Student: The target is prefoldin subunit 4 from Trypanosomatidae: MTTMVKKNDVPIDVTWEDQRNICVFSRLHRRAQTLNRRLKLLRDDIEKLDDASTEAMICDEVKYVFGEAFVDVECDQAVDLLDEEKQRIESEKEEVEAELKDLDVTLTELKAQLYAKFGSQIYLEEK

The starting design is an 89-residue minibinder: SQAEKLMEKIFELFKWILSKYKGFNLEILYLFDQIWQIGMKYMNTGEYTKEDHKELEKLLNQLKEEMKKNYGEKFDEEKFNKMKKEVLQ

The two are predicted to dock like this:
Amino acid sequence: MTTMVKKNDVPIDVTWEDQRNICVFSRLHRRAQTLNRRLKLLRDDIEKLDDASTEAMICDEVKYVFGEAFVDVECDQAVDLLDEEKQRIESEKEEVEAELKDLDVTLTELKAQLYAKFGSQIYLEEK
Amino acid sequence: SQAEKLMEKIFELFKWILSKYKGFNLEILYLFDQIWQIGMKYMNTGEYTKEDHKELEKLLNQLKEEMKKNYGEKFDEEKFNKMKKEVLQ
């Protein structure tokens, strides 16, 4: 006795609610991608500022760039300026991380709902 | 209303695509959202400008190209063009 099951051929009745959920998922996913790219840039900037701050701590004199001009500053002043900039960037990083955490919760819930409805018909993962 | 008719035609296009094709990528779903948002703007505000119409046509053409890219010869372009025309009427 042979039984053939065509799981992928089962008709799916798409509702307005389904279409709304697809749209919300795609929009929030795109937002998360943008924030992840921003987060990478912020982390890179923090690393550069840490490196510059360490270098300024061990020297006698540092030139600090304001736009296109050089300004001679003491090493202690350079460290303070770099730490202030780092603090501003860390604040933005924390805001981005908080939004990403909230998005992840919402995206996980929507993904589960959409996979429950559509199964293999949709692909909601990044390659 | 005219807005309701537009939304129904957009919905029928998406329903046909979702019923016929499998393995949609996120870029196709993002185009669905942008098209849907033009229809929802019209539903919610009653305003449908020439700029909205141009953007809708642009998005539908982008959706067509993405479908061709993903499905090649399996993509029923003739039916898509017919349904696109119905949406844009």

How does it sit on the target?

Tutor: Its first helix lays M7, F11, F14, K15 and L18 along the target's V14, T15, W16 and Q19. A loop pairs backbones with target Q121 and Y123. The second helix sets L26, L29, Y30, D33 and W36 against a target helix, with salt bridges from binder E27 to target R30 and binder D33 to target R27. All structures and binding outcomes here are computed predictions rather than measurements.

Student: In the first trial, does K to P at position 22 make the binder bind better?

Tutor: No, predicted binding stays about the same. Lysine and proline both only graze the target near Q121, so there seems little to gain or lose. The start remains the best design so far.

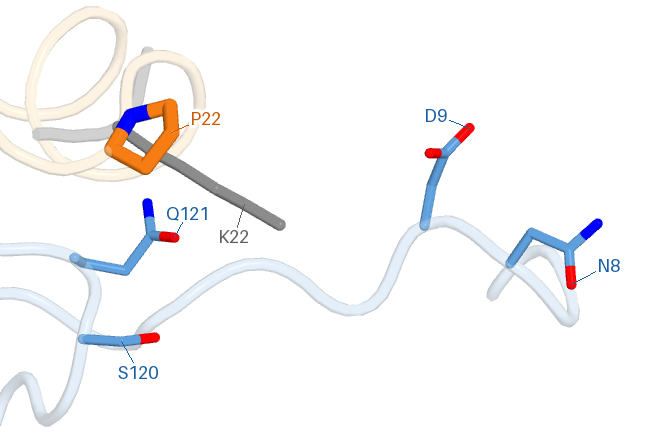
K to P at position 22, with the old side chain gray, the new one orange, and target N8, S120 and Q121 blue. Each close-up shows one of several predicted models, with close polar atoms joined by dashes; only those that persist from model to model count as bonds in the text.

Student: Is the effect of F to M at position 24 with L to Y at position 26 positive, negative, or null?

Tutor: Null, as modelled. M24 maintains the loop's backbone pairing. Y26 covers target F25, H29 and L124 as leucine does, and adds a hydrogen bond to the L124 backbone. That brings no clear net benefit, and neither mutation is kept.

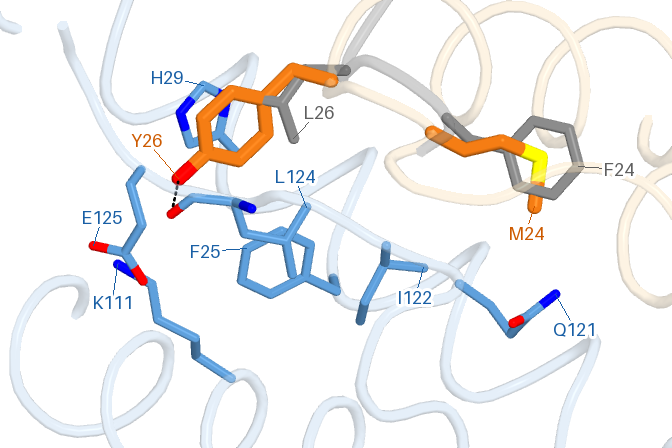
F to M at position 24 and L to Y at position 26, near target F25, H29, Q121 and L124.

Student: Is binding enhanced by D to P at position 33?

Tutor: No, it is predicted to be diminished. Proline still meets target C23 but gives up the salt bridge to R27. It also lacks the backbone NH that a helix relies on, which may add to the cost.

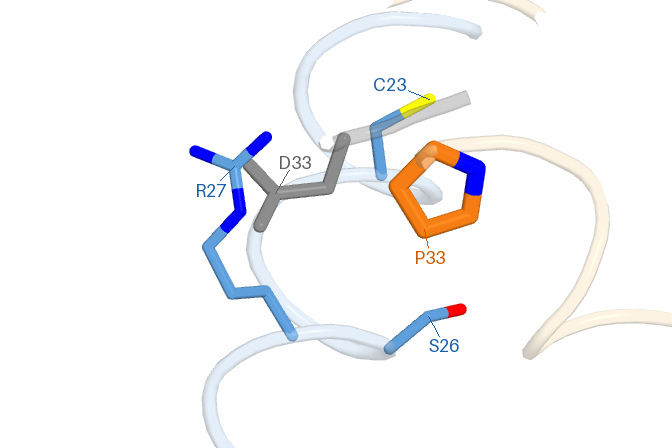
D to P at position 33, near target C23, S26 and R27.

Student: Would G to Y at position 23 with D to V at position 33 make a stronger or weaker candidate?

Tutor: Far weaker, by prediction, with no reliable placement on the target. In the starting design, G23 bonds to the backbone of target Q121 and D33 pairs with target R27. Losing glycine's flexibility, aspartate's charge or both could be responsible.

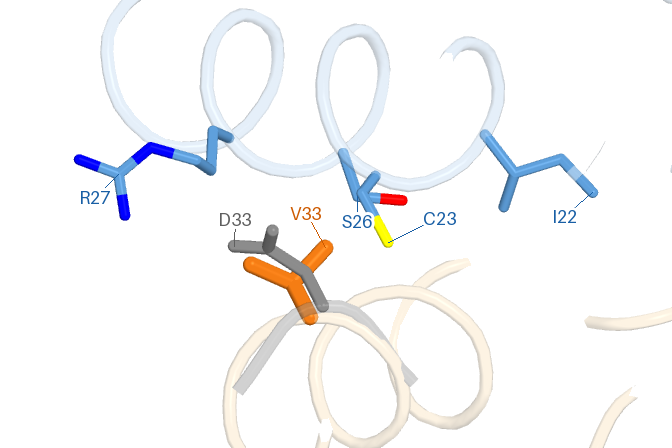
D to V at position 33, with target I22, C23, S26 and R27.

Student: Does D to M at position 33 improve binding?

Tutor: No, it is expected to bind worse. Methionine suits a helix and rests against target C23, S26 and R27, but cannot form the salt bridge. Together with the proline result, this suggests the charge matters.

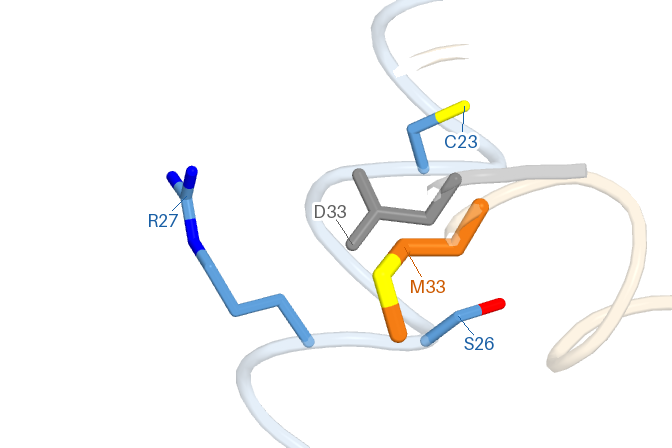
D to M at position 33, near target C23, S26 and R27.

Student: What is the effect on affinity of L to F at position 18 with D to N at position 33?

Tutor: Negative, in the prediction. F18 keeps leucine's contacts and also reaches target I22 and F118, while N33, shaped like aspartate but neutral, loses target R27. That fits a need for charge, though either mutation could contribute.

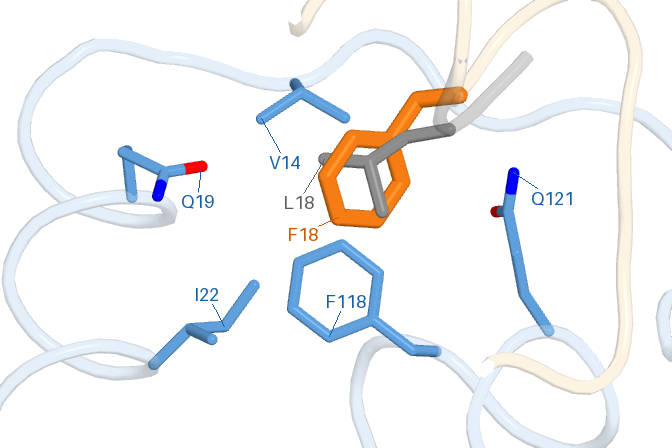
L to F at position 18, among target V14, I22, F118 and Q121.

Student: Is binding enhanced by L to F at position 29?

Tutor: Yes, predicted binding is enhanced. Leucine lies against target I22 and makes a backbone hydrogen bond with S26. Phenylalanine does both and extends to target I122 and L124, apparently filling a hydrophobic patch between the target's helix and loop. This becomes the best design so far, and F29 carries forward.

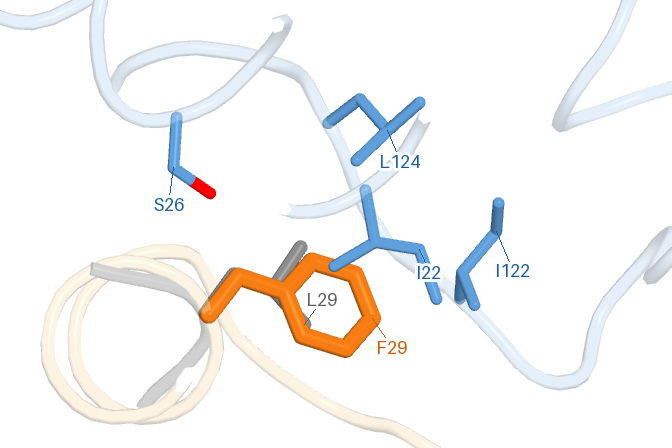
L to F at position 29, among target I22, S26, I122 and L124.

Student: Would Q to F at position 37 make that design stronger or weaker?

Tutor: Weaker, the model suggests. Glutamine leans on target R27, whereas the ring hardly reaches it. A flexible polar side chain may fit better beside that arginine.

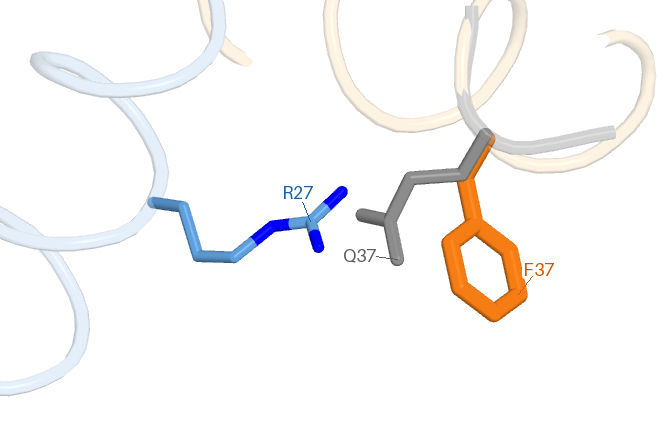
Q to F at position 37, beside target R27.

Student: Does F to W at position 24 with E to Y at position 27 make it bind better?

Tutor: No, modelled binding is worse. W24 adds packing against target F118, Q121 and I122, but Y27 gives up the salt bridge to target R30 and finds no lasting partner. The lost charge may outweigh the packing, though this trial cannot separate them.

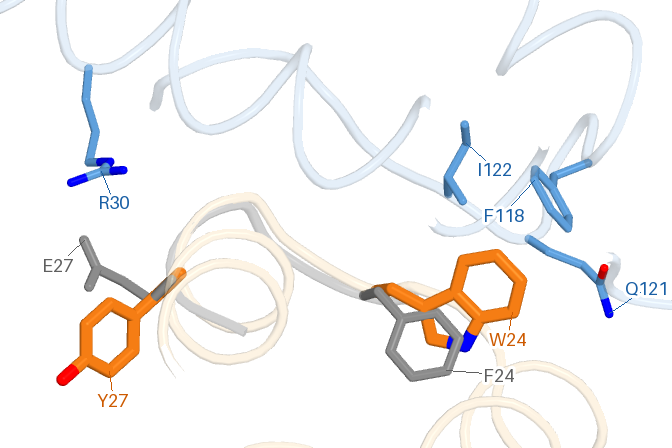
F to W at position 24 and E to Y at position 27, with target R30, F118, Q121 and I122.

Student: Is F to H at position 29 positive, negative, or null for affinity?

Tutor: Strongly negative, as computed. Histidine still touches target I22 and I122 but loses L124, and binder G23 loses its backbone bond to target Q121. A smaller, polar ring probably suits this greasy patch poorly.

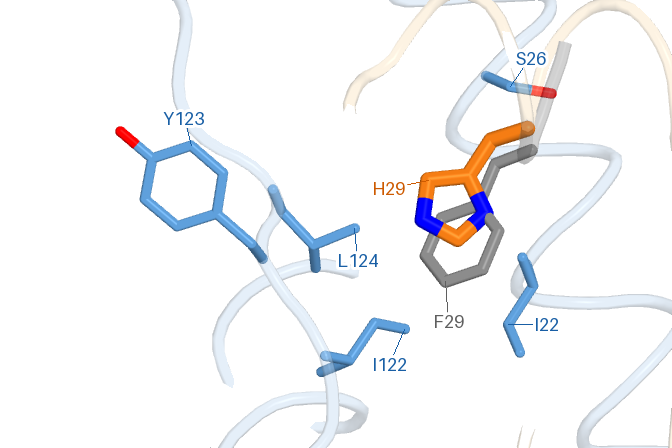
F to H at position 29, among target I22, S26, I122 and L124.

Student: Is binding enhanced by M to Y at position 7 with W to T at position 36?

Tutor: No, it is expected to drop. Y7 meets target W16 as methionine does. Binder W36 spans target W16, Q19 and C23, whereas threonine keeps C23 and hydrogen bonds to Q19 but misses W16. The reduced coverage is a plausible cause, though it is not isolated.

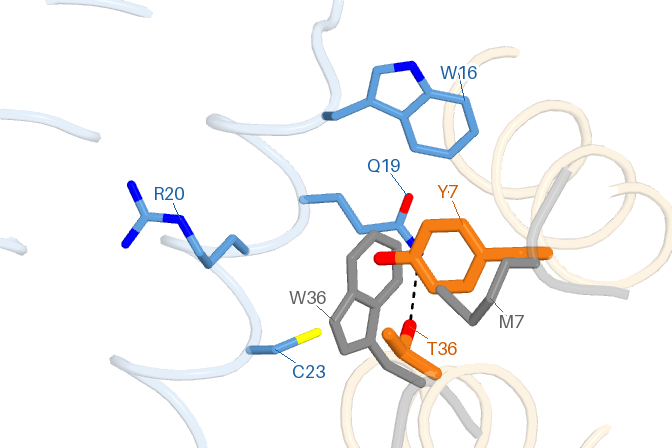
M to Y at position 7 and W to T at position 36, near target W16, Q19 and C23.

Student: Would F to Y at position 14 give a stronger or weaker candidate?

Tutor: Weaker, it seems from the prediction. Both rings sit against target Q19, so the contacts do not explain the difference.

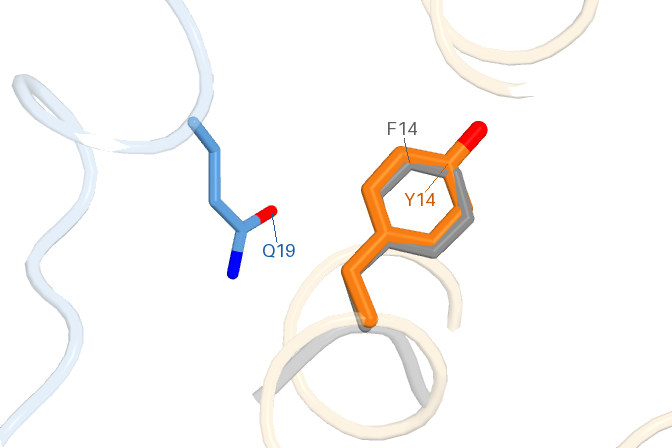
F to Y at position 14, beside target Q19.

Student: Does F to H at position 29 with Q to D at position 37 help binding?

Tutor: No, predicted binding is far worse. D37 turns packing against target R27 into a salt bridge, but H29 loses both target I122 and L124. Since histidine alone causes a large drop, it is the likely culprit, and the new bridge does not rescue it.

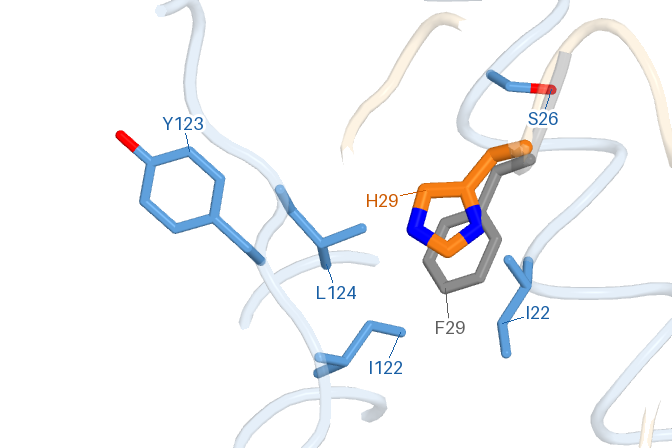
F to H at position 29, with target I22, I122, Y123 and L124.

Student: Which way does affinity move with L to F at position 18 and F to I at position 32?

Tutor: Sharply down, in the model. F18 has the same partners as leucine, and residue 32 only skims the target either way. Elsewhere, binder F11 loses target Q19 and binder E27 loses its salt bridge. The binder's helices may pack differently, but the local contacts leave the cause unclear.

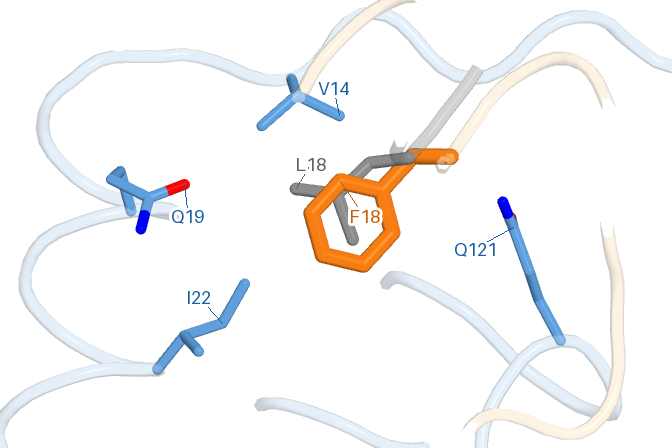
L to F at position 18, near target V14, Q19, I22 and Q121.

Student: Is binding enhanced by F to Q at position 14 with L to R at position 18?

Tutor: No, it is predicted to be greatly diminished, and the complex is too uncertain to read new contacts from. F14 normally meets target Q19, and L18 meets target V14 and I22. Polar and charged replacements probably disrupt this hydrophobic face of the binder.

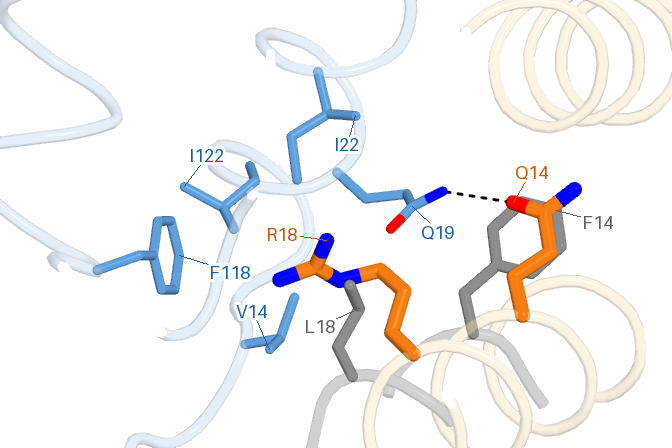
F to Q at position 14 and L to R at position 18, with target V14, Q19 and I22.

Student: Would S to Q at position 19 with F to L at position 24 be stronger or weaker?

Tutor: Stronger, by prediction, and both are kept. Serine makes no consistent contact, while the longer glutamine reaches target P11 and V14 and hydrogen bonds to the I12 backbone. L24 preserves the backbone pairing with target Q121 and Y123. The new contacts point to glutamine, but neither mutation is tried alone.

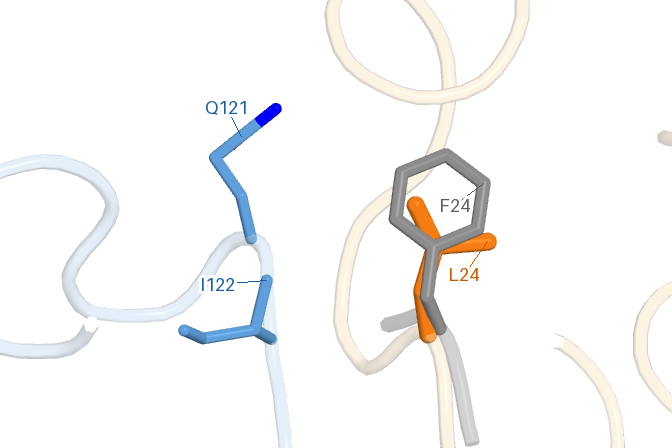
F to L at position 24, beside target Q121 and I122.

Student: Which design comes out best overall?

Tutor: The one carrying S to Q at position 19, F to L at position 24 and L to F at position 29. It is predicted to bind far better than the start, with a confidently modelled interface.

Its sequence is: SQAEKLMEKIFELFKWILQKYKGLNLEIFYLFDQIWQIGMKYMNTGEYTKEDHKELEKLLNQLKEEMKKNYGEKFDEEKFNKMKKEVLQ

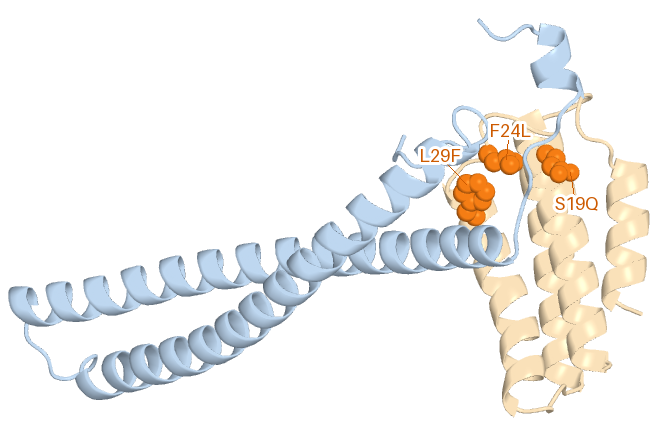
The whole final complex, with the target pale blue, the binder pale orange and side chains that differ from the start as orange spheres.

Student: So what does this target want from a binder?

Tutor: The predictions most clearly favor a hydrophobic ring at binder position 29, spanning target I22, I122 and L124, and aspartate at 33, facing target R27. They prefer phenylalanine to tyrosine at 14, and glutamine to phenylalanine at 37. Paired mutations suggest, less firmly, leucine at 18, glutamine at 19 reaching the target's N-terminal loop, glutamate at 27 for target R30, and a broad tryptophan at 36. The binder's loop holds on mainly through its backbone, so position 24 appears more tolerant. The predictions disfavor histidine at 29, removing either salt bridge, and making positions 14 and 18 polar, even where a variant gains contacts elsewhere.